# Fitting an antibody to the helices and loop of a NifU family protein

How do you cover a greasy patch and satisfy an acidic loop with the same binder? That was the problem posed by this NifU family protein from Trebonia, where methionine, isoleucine and valine on helices lay beside a loop offering aspartate and exposed backbone.

The target sequence: MQDIASMLAADGYNLAVEELGHRVALTVSPGPEACEDCLVPKDVFRGIAAHQLGIEGDLIDITYPADLPGYQGSTH

The starting antibody Fv: VH: EVKLVESGGGLVKPGGSLKLSCAASGFDFSQFFMSWVRQTPEKRLEWVATIFLDNDFQYSLDSVKGRFTFFRDNARNTLYLQMSSLRSEDTAMYFCSRNGFGGELEYWGQGTLVTVSS VL: DVLMTQTPLSLPVGLGDQASISCRSSQSLLDSSGFNYLEWYLQKPGQSPKLLIYKASRRYSGVPDRFSGSGSGTDFTLKISRVEAEDLGVYYCFQSLTYPLTFGGGTKLEIK

Folding the sequences together gives this model.
Amino acid sequence: MQDIASMLAADGYNLAVEELGHRVALTVSPGPEACEDCLVPKDVFRGIAAHQLGIEGDLIDITYPADLPGYQGSTH
Amino acid sequence: EVKLVESGGGLVKPGGSLKLSCAASGFDFSQFFMSWVRQTPEKRLEWVATIFLDNDFQYSLDSVKGRFTFFRDNARNTLYLQMSSLRSEDTAMYFCSRNGFGGELEYWGQGTLVTVSS
Amino acid sequence: DVLMTQTPLSLPVGLGDQASISCRSSQSLLDSSGFNYLEWYLQKPGQSPKLLIYKASRRYSGVPDRFSGSGSGTDFTLKISRVEAEDLGVYYCFQSLTYPLTFGGGTKLEIK
Repeated sequence: MQDIASMLAADGYNLAVEELGHRVALTVSPGPEACEDCLVPKDVFRGIAAHQLGIEGDLIDITYPADLPGYQGSTH
Repeated sequence: EVKLVESGGGLVKPGGSLKLSCAASGFDFSQFFMSWVRQTPEKRLEWVATIFLDNDFQYSLDSVKGRFTFFRDNARNTLYLQMSSLRSEDTAMYFCSRNGFGGELEYWGQGTLVTVSS
Repeated sequence: DVLMTQTPLSLPVGLGDQASISCRSSQSLLDSSGFNYLEWYLQKPGQSPKLLIYKASRRYSGVPDRFSGSGSGTDFTLKISRVEAEDLGVYYCFQSLTYPLTFGGGTKLEIK
């Protein structure tokens, strides 16, 4: 997971990891300097995370910035 | 100063083998997804493979599975493509590309030409 | 596989004219992440392709503002507001959502 967190940090995103029994919750949130559209599709991110964690992808819950309350995406 | 340099292309007969290399510099290679893309003589672009952070997680075209092996050497900042059982339809200019984390093909090398001809 | 259809195949324009290139995908490129996974590339004669537009509408660094991308879902457009001689080449759309990733067939921009 550190490799993924390092990649996200390079694009201004924070990765929060929470273990909930056998499930894992991953939250990607934008920092002040986030590249708002520098994220792969959730299914791709899930695949990467599942491989690095060594668990089934359906045990991984992913929250992207668009899922967060008050998200304001930039169009310009 | 991101730089990608492909090498190893050449003329090979059908059924033959060839190993392509992509030397990367100017960035932390281990932190980026890498892709192979080829351009046919008809100028069609075709994505071939994406190798994510390690060699054990990657996607590739079904038509090349079992014939092409993709691997990255993070210690040497080099992406490799080992081709075998080559066919005439594999004739193309082969590019390596560094993906942006969003999946876009952000930087491209100049390509290396593979010609499969009897 | 997601089929990407570009029109026109060839687009002759005069310098200073507006150019418009269409790309249609066989499946929606809008993901639950809120992005359209659609890119535009330009390949100038004798060169490698270069990224112009990502996520349908975002100009890549160094790309002049006369290039604009629009669209969502399955229908996308690249516009060049004032064509310059350096814009000559082949334009490709690309979907980066669903593997295998796929390109459109290309649109050749020709200067009259």

All structures and outcomes here were computed, and none was tested by experiment. Numbering runs sequentially along each chain. Residues marked VH or VL are the antibody's, and unmarked ones the target's.

At the start, VH aromatics lay against Met7, Val40, Val44, Ile48 and His51, while VL mainly met the loop from Asp37 to Pro41. Each design was built on, and compared with, the best one so far, which I call the template.

## VH p.Leu53Phe

On this prediction, VH p.Leu53Phe made binding stronger. The CDR-H2 leucine had touched Asp3 and Met7, and phenylalanine also reached Ile4 and Ile48, plausibly burying more hydrophobic surface. Elsewhere, VL Asp31 gained a hydrogen bond to the Lys42 backbone, and VH Asp56 left His51. This became the template.

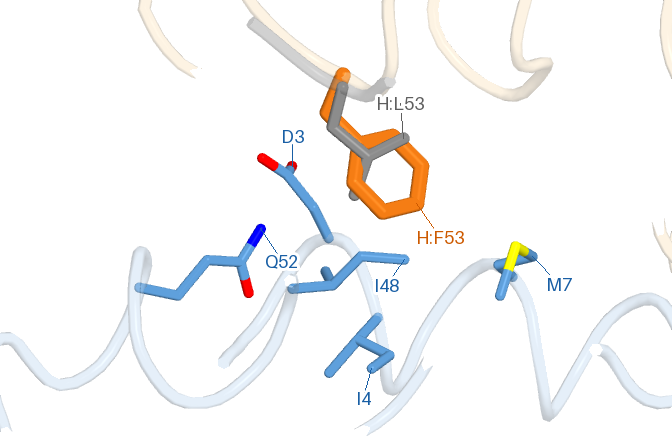
VH p.Leu53Phe, with the old side chain gray, the new one orange, and target residues including Ile4, Met7 and Ile48 blue. In every panel, a dashed line is a polar contact in that particular model; a bond that most other predictions lack is treated as absent in the text.

## VH p.Gly103Glu

VH p.Gly103Glu destabilized the modelled complex. The CDR-H3 glycine had only grazed Val40, whereas glutamate pressed against Val40 and Val44. Placing a carboxylate beside nonpolar valines probably cost more than the contact repaid, so the template stayed.

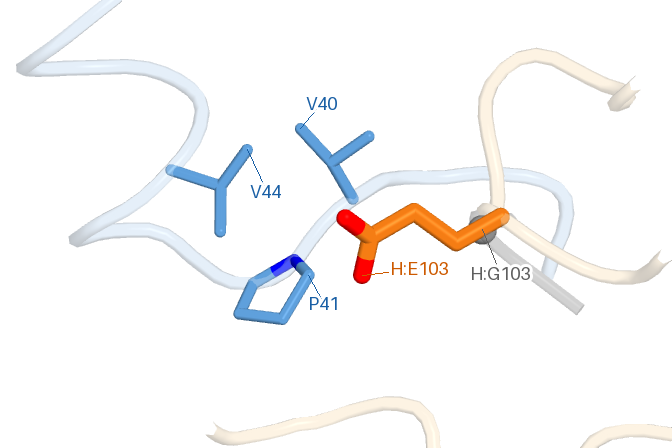
VH p.Gly103Glu beside Val40, Pro41 and Val44.

## VL p.Phe35Tyr

Swapped into the template, VL p.Phe35Tyr left predicted binding about the same. This CDR-L1 ring already rested on Asp37. Tyrosine added a hydrogen bond to it and reached Leu39, Tyr64 and Ala66, but VL Asp31 lost its bond to Lys42 and VL Arg58 its packing on Asp37. Gains and losses may have cancelled, and phenylalanine stayed.

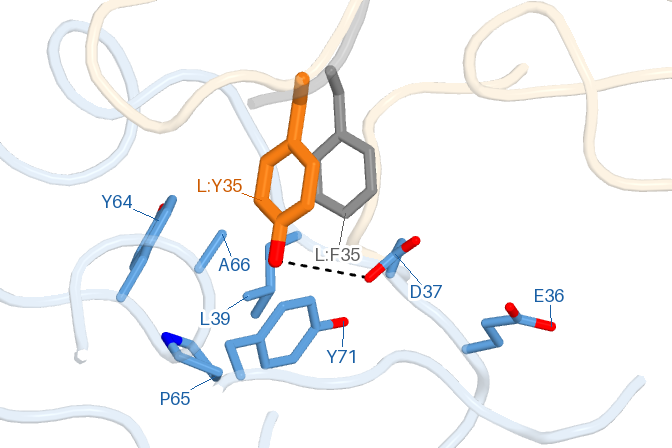
VL p.Phe35Tyr with Asp37, Leu39, Tyr64 and Ala66.

## VH p.Phe33Pro + VL p.Ser33Arg

VH p.Phe33Pro + VL p.Ser33Arg made predicted binding far weaker, with no reliable placement of the antibody. The CDR-H1 phenylalanine had covered Met7 and Ile48, and the CDR-L1 serine had touched Tyr64. Proline removes a ring and constrains the backbone, while arginine adds bulk and charge. This design alone could not separate those effects, and it was dropped.

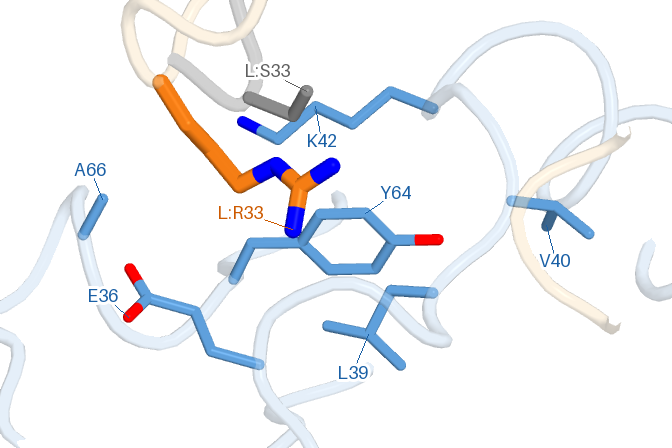
VL p.Ser33Arg near Lys42, Tyr64 and Ala66.

## VH p.Phe57Gln

The computed effect of VH p.Phe57Gln was a less stable complex. The CDR-H2 ring had lain across Gly47, Ile48 and His51. Glutamine still touched the latter pair and hydrogen-bonded to the Gly47 backbone, but a polar amide was presumably poorer cover for this helix. Phenylalanine stayed.

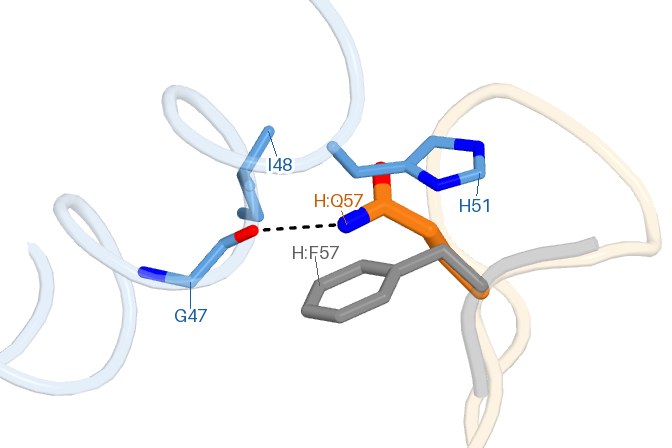
VH p.Phe57Gln against Gly47, Ile48 and His51.

## VL p.Asp31Asn + VL p.Tyr54Phe

Introduced together, VL p.Asp31Asn + VL p.Tyr54Phe impaired predicted binding. The CDR-L1 aspartate had contacted Pro41 and bonded to the Lys42 backbone, but neutral asparagine merely brushed them. The framework ring, previously just skimming Asp37, now met Cys38. Losing the charge near Lys42 may have mattered, though neither substitution was tried alone. Neither was kept.

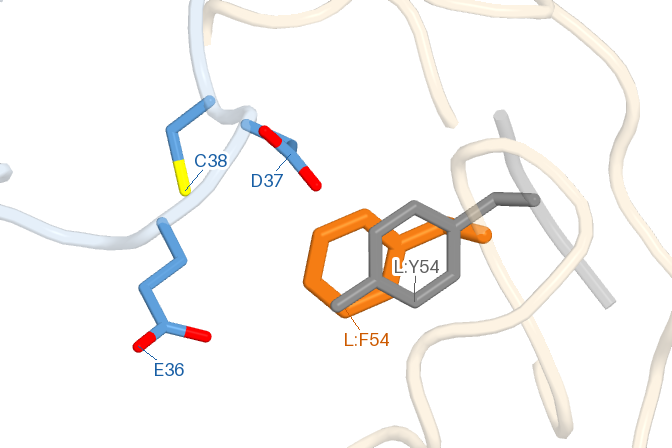
VL p.Tyr54Phe beside Glu36, Asp37 and Cys38.

## VH p.Phe57Leu

On this prediction, VH p.Phe57Leu made little difference to binding. Leucine gave up Gly47 but held Ile48 and His51. Set beside the glutamine result, this suggested that the position needed nonpolar character more than an aromatic ring. The template was unchanged.

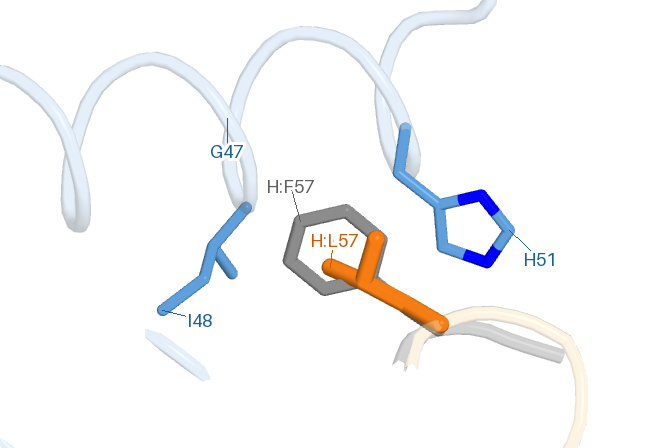
VH p.Phe57Leu against Gly47, Ile48 and His51.

## VL p.Ser33Arg

On its own, VL p.Ser33Arg destabilized the predicted complex and was set aside. Arginine extended serine's Tyr64 contact to Ala66, and VH Gly102 gained a backbone hydrogen bond with Cys38, but VL Asp31 lost its bond to Lys42. Perhaps a long cation fitted poorly near that lysine. The milder setback implied that VH p.Phe33Pro had contributed to the earlier pair's collapse.

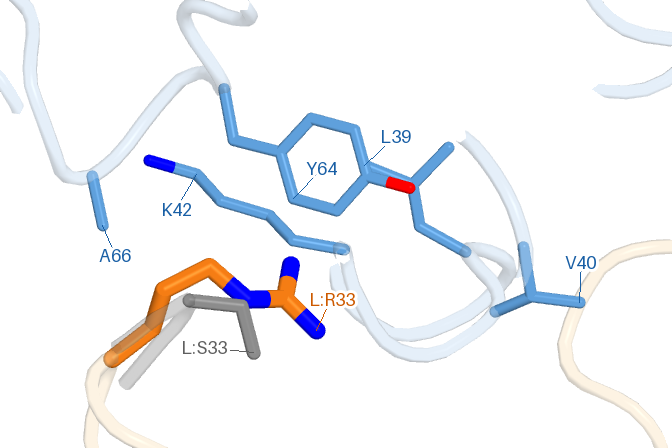
VL p.Ser33Arg with Lys42, Tyr64 and Ala66.

## VL p.Arg58Lys + VL p.Leu97Lys

Swapped into the template, VL p.Arg58Lys + VL p.Leu97Lys boosted predicted binding. The CDR-L2 arginine had formed salt bridges with Glu36 and Asp37 and a hydrogen bond to Ser74, yet lysine kept only the packing on Asp37. The CDR-L3 lysine touched Pro41 as leucine had, and VL Tyr99 picked up Val44. These contacts did not readily explain the gain, and neither substitution could be credited alone. Both entered the template.

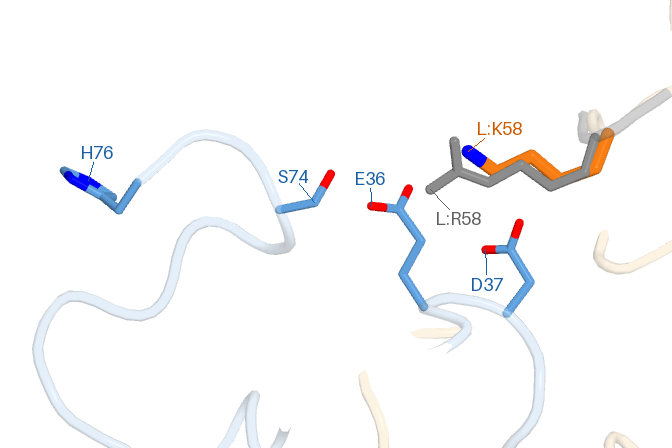
VL p.Arg58Lys near Glu36, Asp37 and Ser74.

## VL p.Tyr37Asn

VL p.Tyr37Asn made predicted binding far weaker, leaving no dependable model of the complex. This CDR-L1 tyrosine had hydrogen-bonded to the backbone of Leu39 and Val40 while lying against Val40 and Pro41. Asparagine can make hydrogen bonds too, but it probably lacked both the reach and the surface. Tyrosine stayed.

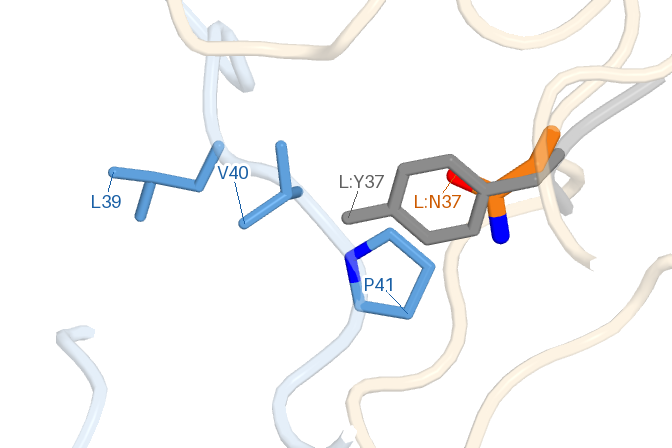
VL p.Tyr37Asn by Leu39, Val40 and Pro41.

## VH p.Phe53Met + VL p.Ser33Val

The computed outcome of VH p.Phe53Met + VL p.Ser33Val was severe destabilization, with no trustworthy binding arrangement. Flexible methionine replaced the ring spanning Asp3, Ile4, Met7 and Ile48, and branched valine replaced the serine beside Tyr64. Either might have spoiled the fit, and both were discarded.

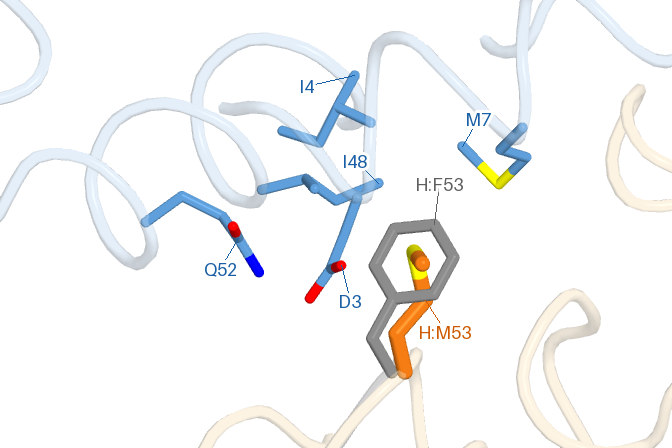
VH p.Phe53Met among Asp3, Ile4, Met7 and Ile48.

## VL p.Ser96Trp

Placed in the template, VL p.Ser96Trp greatly impaired predicted binding, and the antibody could not be positioned with confidence. The CDR-L3 serine had scarcely reached Pro41. Little contact need not mean spare room, and the indole may have crowded the target loop or neighbouring antibody residues. Serine stayed.

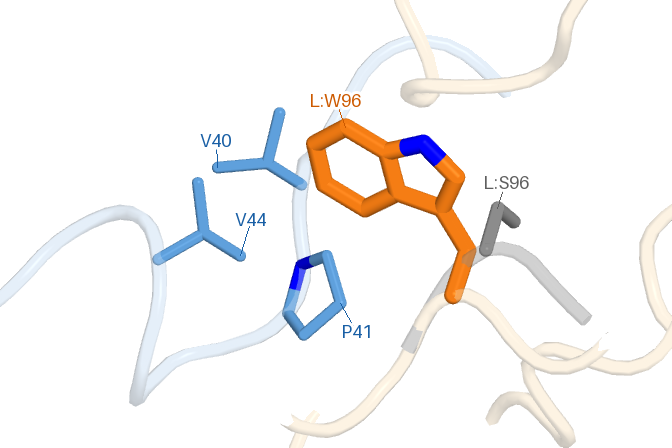
VL p.Ser96Trp near Val40, Pro41 and Val44.

## VH p.Gln31Leu

On this prediction, VH p.Gln31Leu strengthened binding. The CDR-H1 glutamine had hovered by Ser6, Met7 and Ala10, whereas leucine settled against Ser6. Meanwhile VH Phe101 gained Ala10, and VL Lys58 formed a salt bridge with Asp37. A nonpolar side chain may have seated the antibody better along this helix. This became the template.

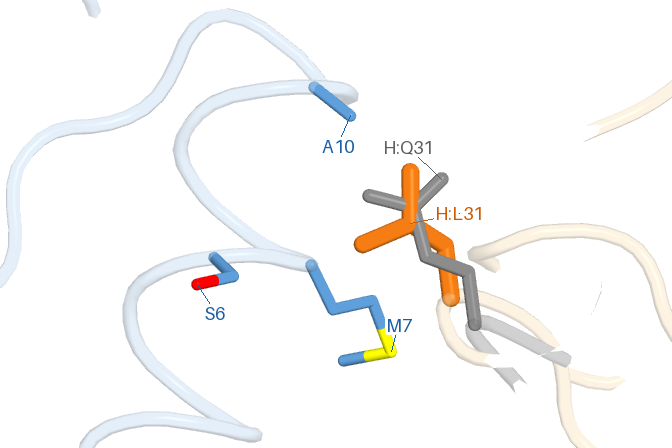
VH p.Gln31Leu beside Ser6, Met7 and Ala10.

## VH p.Phe57Leu + VL p.Phe35Arg

VH p.Phe57Leu + VL p.Phe35Arg sharply destabilized the modelled complex and was rejected. Leucine again held Ile48 and His51. Arginine kept the contact with Asp37, adding a salt bridge to it and a hydrogen bond to the Glu36 backbone, while VL Asp31 lost Pro41. Since the leucine had been tolerated in an earlier template, suspicion fell on the arginine. The new polar bonds apparently could not replace a ring.

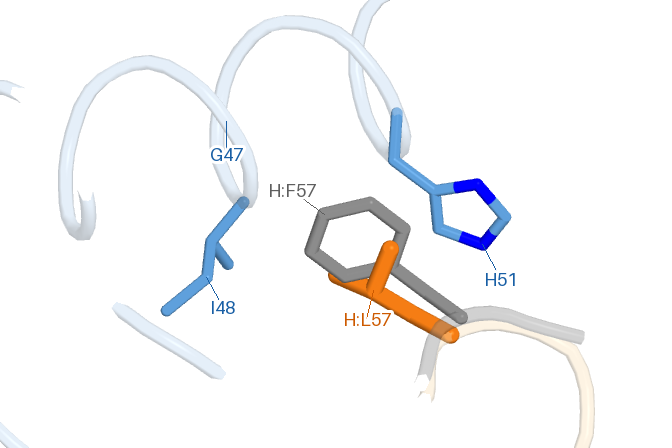
VH p.Phe57Leu with Gly47, Ile48 and His51.

## VH p.Phe52Leu + VH p.Gly102Asp

Swapped in together, VH p.Phe52Leu + VH p.Gly102Asp badly impaired predicted binding and gave no credible docked structure. The CDR-H2 phenylalanine had rested on Ile48, and the CDR-H3 glycine had skimmed Cys38 through Pro41. Leucine offered less surface, and aspartate may have crowded an already acidic loop. Their effects were not separated, and neither was kept.

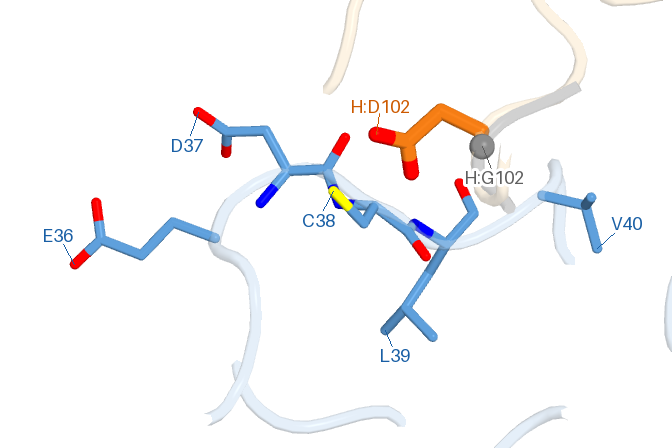
VH p.Gly102Asp laid onto the template's pose, near Asp37, Cys38, Leu39 and Val40.

## VL p.Lys55Tyr

VL p.Lys55Tyr made predicted binding much weaker, leaving the antibody's placement uncertain. The CDR-L2 lysine had lain against Asp37. Tyrosine removed a positive charge beside that carboxylate and added a rigid ring, either of which could have hurt. Lysine stayed.

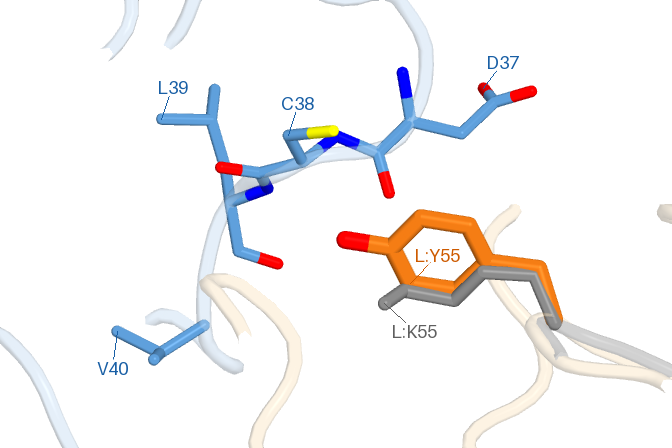
VL p.Lys55Tyr laid onto the template's pose, beside Asp37, Cys38 and Leu39.

## VL p.Tyr99Ile

The computed result of VL p.Tyr99Ile was a far less stable complex. The CDR-L3 tyrosine had reached Val44, but isoleucine made no consistent target contact, and VL Lys58 lost its salt bridge with Asp37. Isoleucine was hydrophobic but probably too short, so tyrosine stayed.

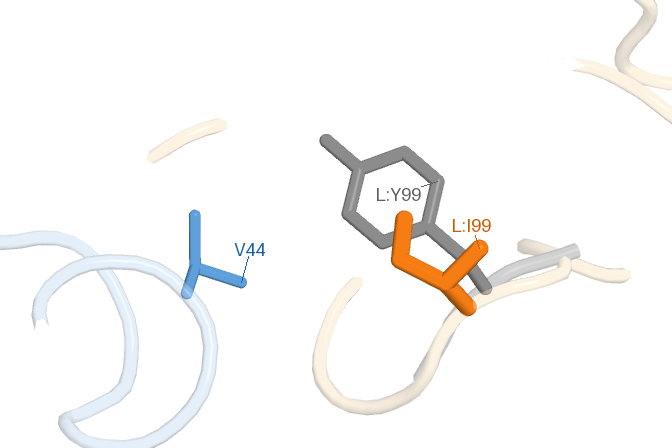
VL p.Tyr99Ile with Val44.

## What this target wanted from a binder

The best design overall carried VH p.Gln31Leu + VH p.Leu53Phe + VL p.Arg58Lys + VL p.Leu97Lys. Its interface was confidently modelled, and its predicted binding was far better than the starting antibody's.

Its sequence: VH: EVKLVESGGGLVKPGGSLKLSCAASGFDFSLFFMSWVRQTPEKRLEWVATIFFDNDFQYSLDSVKGRFTFFRDNARNTLYLQMSSLRSEDTAMYFCSRNGFGGELEYWGQGTLVTVSS VL: DVLMTQTPLSLPVGLGDQASISCRSSQSLLDSSGFNYLEWYLQKPGQSPKLLIYKASKRYSGVPDRFSGSGSGTDFTLKISRVEAEDLGVYYCFQSKTYPLTFGGGTKLEIK

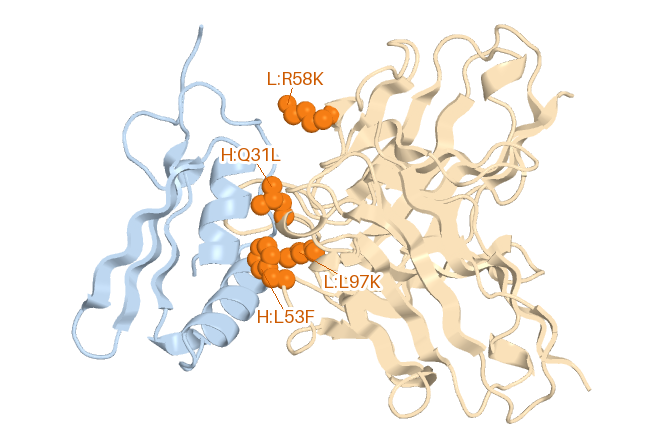
The whole final complex, with the target pale blue, the antibody pale orange, and side chains that differ from the start as orange spheres.

On the helices, the predictions favored nonpolar cover. VH Phe33, VH Phe52, VH Phe53 and VH Phe101 clustered over Met7 and Ile48, with VH Leu31 at the edge. VH position 57 accepted phenylalanine or leucine, and VL Tyr99 supplied the reach to Val44.

At the loop, they favored VL Tyr37 bonding to the backbone, a ring at VL position 35, and VL Lys55 and VL Lys58 beside Asp37. VL Asp31 and VL Lys97 met Pro41, although the aspartate and the two new lysines were never assessed singly.

They disfavored shortening either VL tyrosine at 37 or 99, putting polar groups on the hydrophobic patch, and adding bulk or charge at VL Ser33, VL Ser96 or the CDR-H3 glycines. Extra hydrogen bonds or salt bridges did not by themselves improve predicted binding, and were a poor trade when they cost a well-placed ring.